This site, on a HotDog ACOT-type domain-containing protein from Bacteroidota, posed a mixed chemical problem. A binder had to cover a helix where hydrophobic side chains lay among acidic and basic ones, while also meeting a short strand and loops with backbone groups available for hydrogen bonding.

Target sequence: MLMKKLQSRTPSQSETIKTEVVCPNDTNPMGILQGGRLVEWMDIAAAVCAQTHAGKICVTASIDEVAFRHPAKIGDILIINARITRAFSSSMEVLVDAFAKKVTGTTKILISEAYFTFVALDDMGHPAPVIPVKPVTAQQKKDYEEAIIRKSVKAKRR

Starting binder, a 91-residue minibinder: HEELSKSEKKEYEQFLIALYDLLDDIERKIFNKDLTDEEKEKFIDALEEILKKYPQYKSEARAIIEELYKEYGGLDPSISRFFERLLEILQ

Here is the predicted structure of the unmutated complex.
Amino acid sequence: MLMKKLQSRTPSQSETIKTEVVCPNDTNPMGILQGGRLVEWMDIAAAVCAQTHAGKICVTASIDEVAFRHPAKIGDILIINARITRAFSSSMEVLVDAFAKKVTGTTKILISEAYFTFVALDDMGHPAPVIPVKPVTAQQKKDYEEAIIRKSVKAKRR
Amino acid sequence: HEELSKSEKKEYEQFLIALYDLLDDIERKIFNKDLTDEEKEKFIDALEEILKKYPQYKSEARAIIEELYKEYGGLDPSISRFFERLLEILQ
């Protein structure tokens, strides 16, 4: 039986939003959200995004430099967006950004962003094929092309 | 150096995008064991078009293909021979 050979998904089809409230146990002694906890939440959102795209269990292969632009404090609401920029043969790049807002406020402020790389796995734990991403909007097409540049820079550093 | 710089960087990035788009397709076919002789010919034609447009990046294209050969060349003789043909084109 011939299976479908040309199948793709848009970034919007796997885009993931995770929300969190910064609690005291998430913070350092000054009441500022710990960077490691924030990265953990970002990684979880990215993993959901990658697994939704791939339809397979995925694992984090790498995390690029994480920009910490603004602190988040006890009581802040975090809004974390994860979206695929590009899928490769068995891996995916996921852009994750995190915003914070006050409970009583309406303005959200970008506090962090990073690019995550995930690898899809088969039932045996080996890399598995991933369907392509089809960018639709101008921003998605730009993200798609730029993922190549980031990949090529990382390859040269090795 | 930066004087080499915005124009050359843009052209290099356009080369990388074209090449990696082409390589992404072939890697998927290799990984899925779905690479036909027709697809090999189409890939070679597309690679030669990239080299015509960006002849200054031929050695860079070769380096990238060599890395793929390390990844995939041991899978079977047909794939190994395909990569050897690509590297001959890139000499």

All structures and binding effects below came from computation, not experiment. Each candidate was made from, and compared with, the best design up to that point, termed the reference.

The first candidate carried E67D in binder helix 3, where E67 had no steady contact with the target. Binding was expected to be on par with the reference's. D67 made no steady contact either, which probably explained why the shorter acid was tolerated.

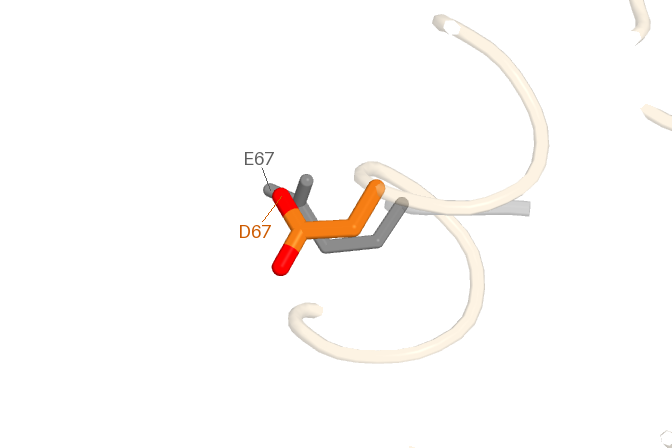
E67D, with the old side chain in gray and the new in orange; target residues, blue in these close-ups, were too distant to be drawn. Only one of the repeated predictions is pictured each time, with dashes for its possible hydrogen bonds; a bond that most other predictions lack is treated as absent in the text.

E13V replaced a glutamate in binder helix 1 that packed on the target's I149. Predicted affinity stood far below that of the reference. The variant could not be placed confidently on the target, so contacts offered no explanation. A short, branched hydrocarbon may have suited the charged surroundings of I149 poorly.

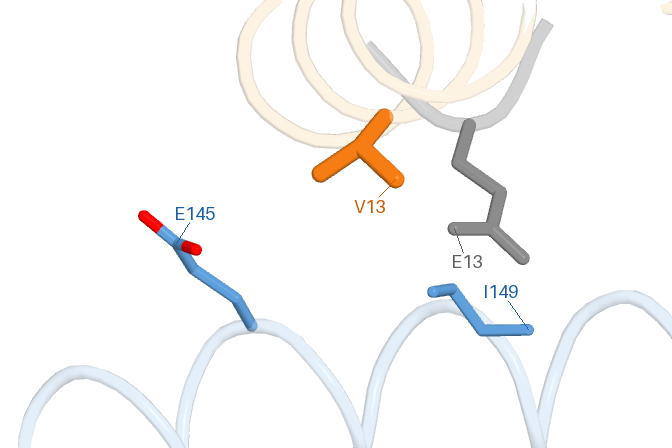
E13V with target residues E145 and I149.

One helical turn along, I17S changed a residue that packed on the target's E145 and I148. The prediction was that binding was sharply down. No reliable binding mode emerged, and serine was plausibly too small to cover the surface that isoleucine had occupied.

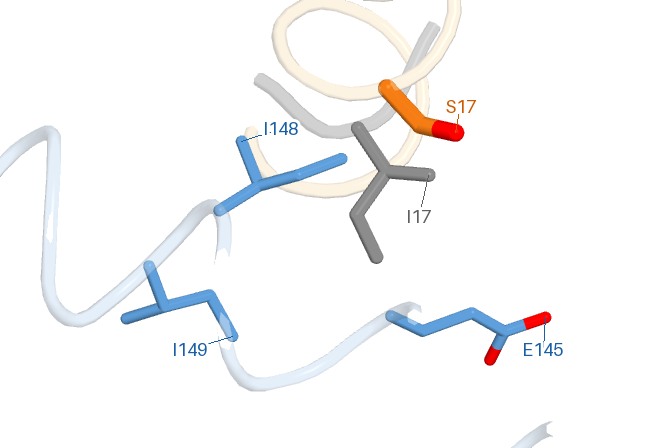
I17S with target residues E145, I148 and I149.

I17E put an acid in place of the same isoleucine, against E145 and I148. Binding was expected to be much weaker than the reference's. The complex was again unresolved. A negative charge beside the target's E145 was a likely liability.

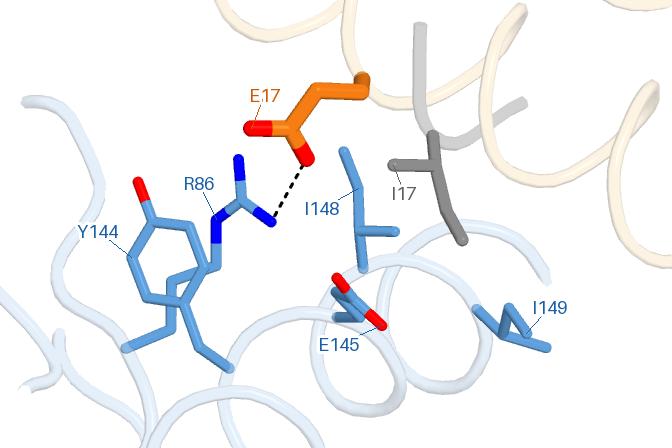
I17E with target residues R86, Y144, E145, I148 and I149.

Y20N removed a helix 1 aromatic ring that rested on the target's I148 and S152. Modelled affinity stood below that of the reference. N20 reached only I148, and the binder's Y12 lost its hydrogen bond to the target's K156. The small amide apparently could not span this stretch of helix.

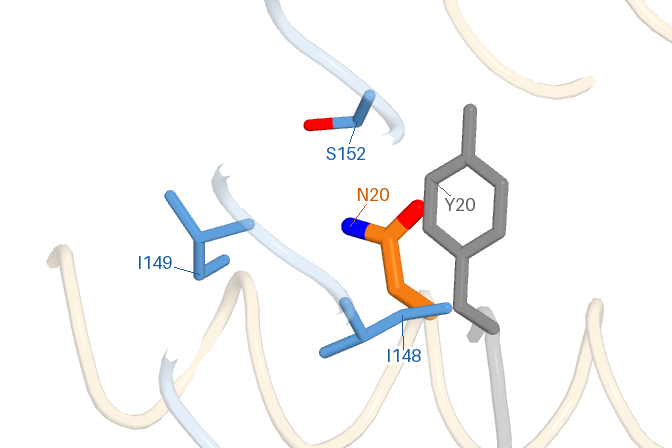
Y20N with target residues I148, I149 and S152.

E13D shortened the binder glutamate lying against the target's I149. Predicted binding was essentially flat. D13 kept that contact, suggesting that a shorter side chain was acceptable here if it remained polar.

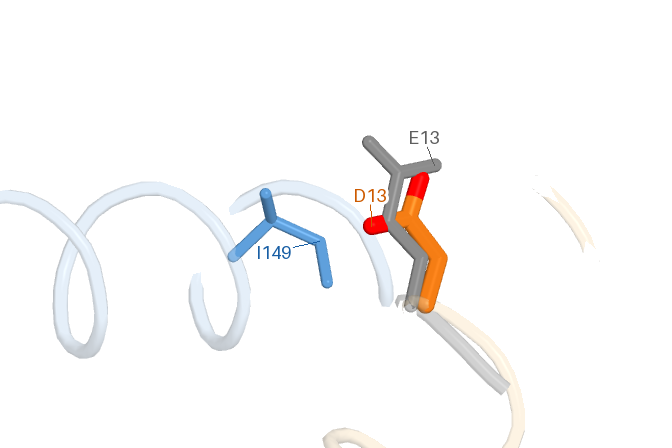
E13D with target residue I149.

R28Y replaced a helix 1 arginine that hydrogen-bonded to the target backbone at A87, F88 and V130 and packed on F88, S89 and P132. Binding was expected to be far weaker than the reference's. The model found no convincing placement. Arginine can donate hydrogen bonds to several backbone carbonyls at once, which a rigid tyrosine was unlikely to reproduce.

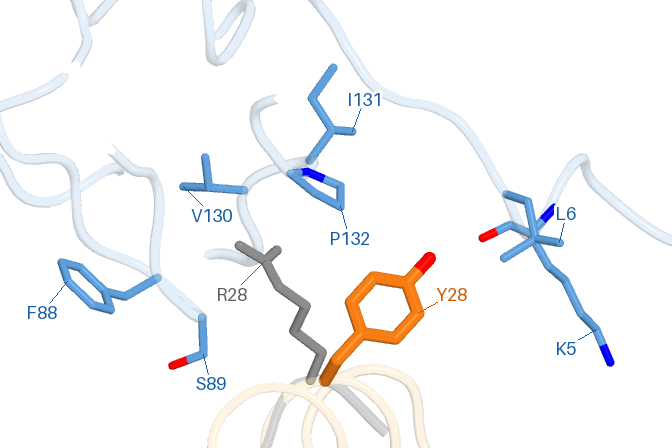
R28Y, laid onto the earlier design's pose, with target residues including F88, S89, V130 and P132.

F31M, late in helix 1, changed a ring that packed on the target's P127, A128 and P129. Computed affinity stood above that of the reference, and the mutation was carried forward. M31 kept P129 but otherwise lay against S89 and S90. The binder gained hydrogen bonds from D21 to Y144 and from E27 to S89, and Y20 reached K151, although R28 stopped packing on F88. Flexible methionine may have fitted between the loops more readily, letting the helix settle.

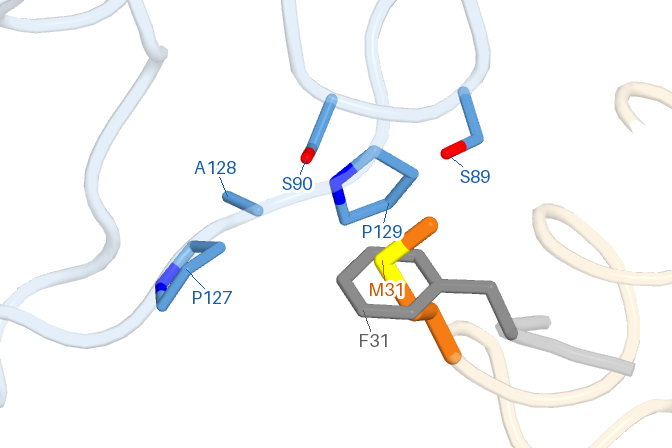
F31M with target residues S89, S90, P127, A128 and P129.

D21Y replaced a helix 1 aspartate that formed a salt bridge with the target's R86 and a hydrogen bond with Y144. The call from the model was that binding was steeply down. The binder shifted, with Y21 packing on Y144 and E145 and hydrogen-bonding to E145. Its D24 picked up Y144 and its E71 met S89, but packing was lost between I17 and I148, Y20 and K151, and D24 and F88. The new contacts apparently could not offset the missing salt bridge and the displacement.

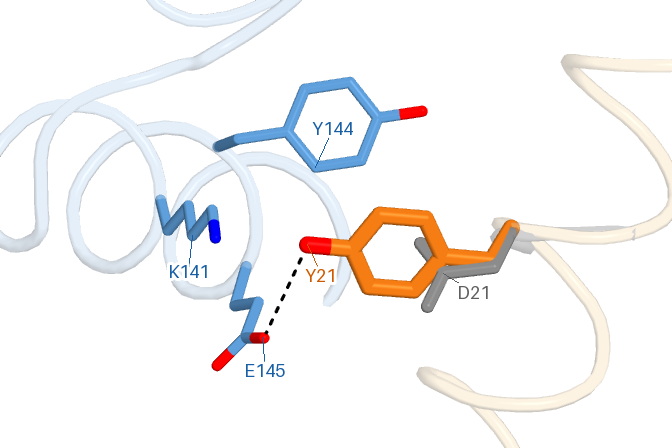
D21Y, with the old binder laid onto the new pose, beside target residues K141, Y144 and E145.

Y20F removed the hydroxyl from the binder tyrosine, which now packed on the target's I148 and K151. Binding was expected to be weaker than the reference's. F20 retained only I148. Together with Y20N, this suggested that the position needed both the ring and its polar tip.

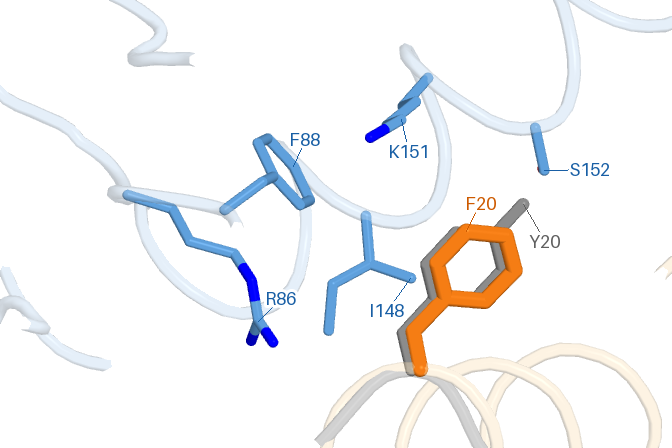
Y20F with target residues R86, F88, I148, K151 and S152.

I17N introduced an amide where isoleucine packed on the target's E145 and I148. Predicted affinity stood above that of the reference, and this candidate took its place. N17 preserved the packing and added hydrogen bonds to R86 and the E145 backbone. The binder's L16 moved from I149 to I148, and its E13 came against the like-charged E145. Asparagine probably offered reach that serine lacked without glutamate's charge, although those were tested before F31M.

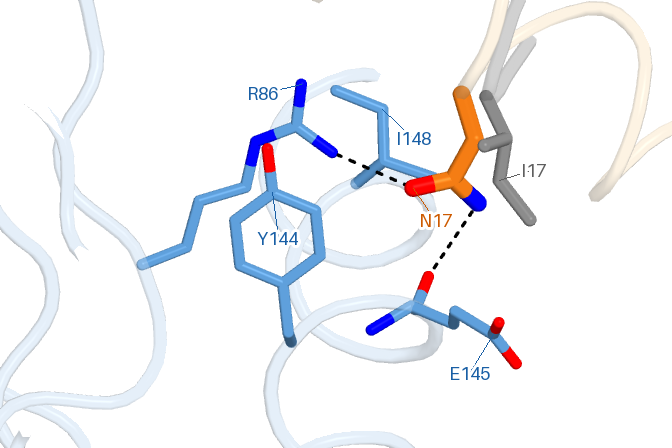
I17N with target residues R86, Y144, E145 and I148.

The next candidate combined E13K and Y72F. The binder's E13 packed on I149 and the similarly charged E145, while Y72, in helix 3, only grazed the target's S89. Predicted binding was up, and both mutations were kept. K13 packed on E145, E146 and I149 and formed a salt bridge with E146, whereas F72 had no steady contact. Trading repulsion for attraction was a plausible cause, but neither mutation was tested alone.

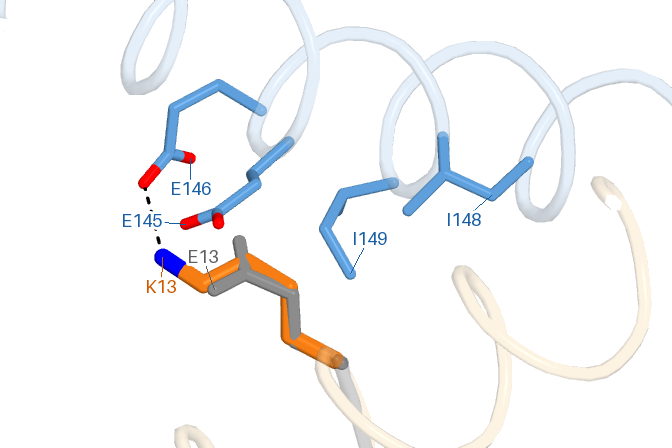
E13K with target residues E145, E146, I148 and I149.

R28Y was then tested in this background, where the arginine still bonded to the backbone of A87, F88 and V130 and packed on S89, P129 and P132. Binding was expected to be much weaker than the reference's. Once more no dependable complex was obtained, implying that the mutations accumulated elsewhere could not substitute for those backbone bonds.

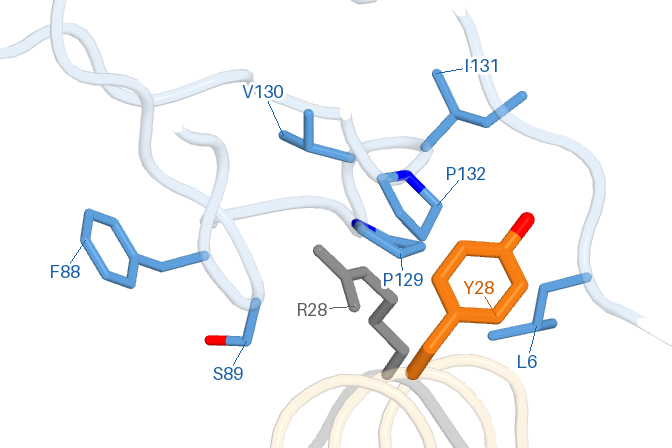
R28Y with target residues including F88, S89, P129, V130 and P132.

L68S changed a leucine in binder helix 3 that had no steady target contact. Modelled affinity stood above that of the reference, making this the new reference. S68 also stayed clear of the target, and the binder's D24 lost its salt bridge with R86. The contacts did not explain the gain.

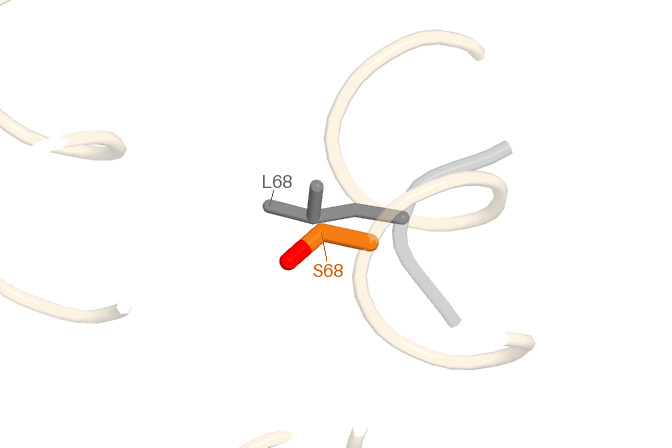
L68S, with no target residue close enough to be drawn.

D24T replaced a helix 1 aspartate that packed on the target's F88 and S89 and hydrogen-bonded to the S89 backbone. The computed call was that binding was about flat, so the reference stayed. T24 kept the packing without the hydrogen bond. The binder's R28 lost its A87 bond and S89 packing, while M31 gained P127. A compact side chain seemed sufficient here, even without a charge.

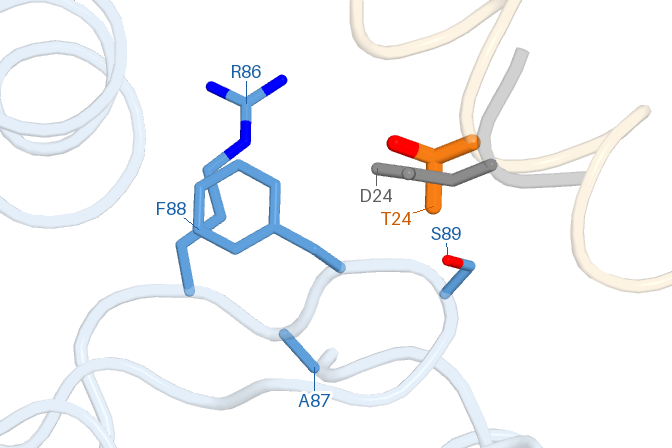
D24T with target residues R86, A87, F88 and S89.

D21E and D24Q together lengthened the binder aspartates that engaged R86 and Y144, and F88 and S89, respectively. Binding was expected to be weaker than the reference's. E21 made no steady contact, and Q24 kept only the packing. The binder's K13 lost its salt bridge and N17 lost E145, despite added packing by L16 and M31. The longer side chains may have disturbed the polar network, though their effects could not be separated.

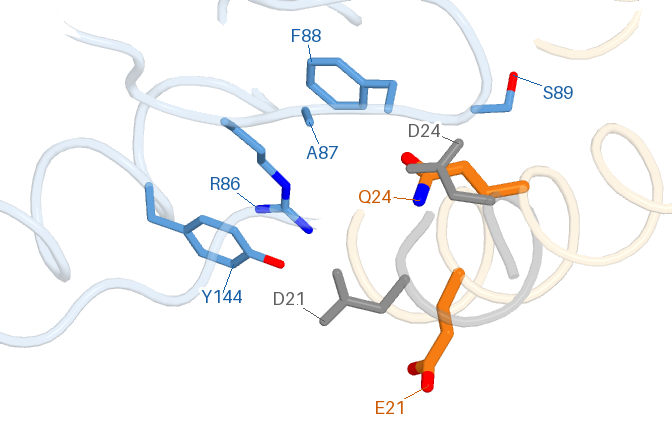
D21E and D24Q with target residues R86, A87, F88, S89 and Y144.

The best design overall carried E13K, I17N, F31M, L68S and Y72F. Its interface was modelled with confidence, and it was predicted to bind far better than the starting design.

Final sequence: HEELSKSEKKEYKQFLNALYDLLDDIERKIMNKDLTDEEKEKFIDALEEILKKYPQYKSEARAIIEESYKEFGGLDPSISRFFERLLEILQ

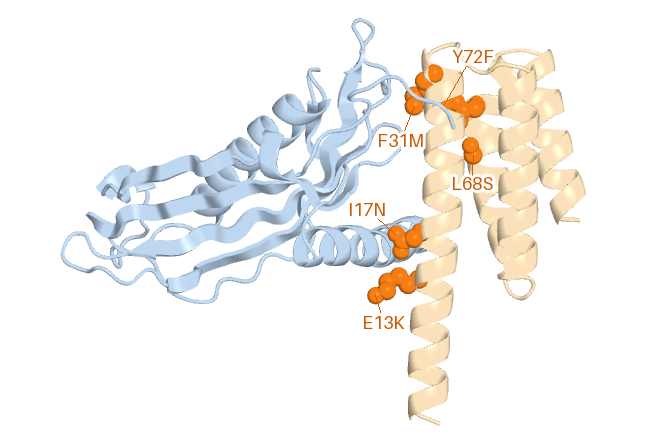
The final complex, with the target in pale blue, the binder in pale orange and side chains that differ from the start as orange spheres.

The predictions favored an interface carried by binder helix 1. Its main supports were R28, bonding to the target backbone at A87, F88 and V130, and a short acid at position 21 engaging R86 and Y144. Against the target helix, they favored a neutral amide at 17, tyrosine at 20 over I148, and a charged residue at 13, with lysine toward E146 supported only alongside Y72F. Against the loops, they favored flexible methionine at 31 and accepted compact aspartate or threonine at 24. Serine at 68 was preferred for reasons that remained unclear. The choices to avoid were valine at 13, serine or glutamate at 17, asparagine or phenylalanine at 20, tyrosine at 21 or 28, and lengthening 21 and 24 together.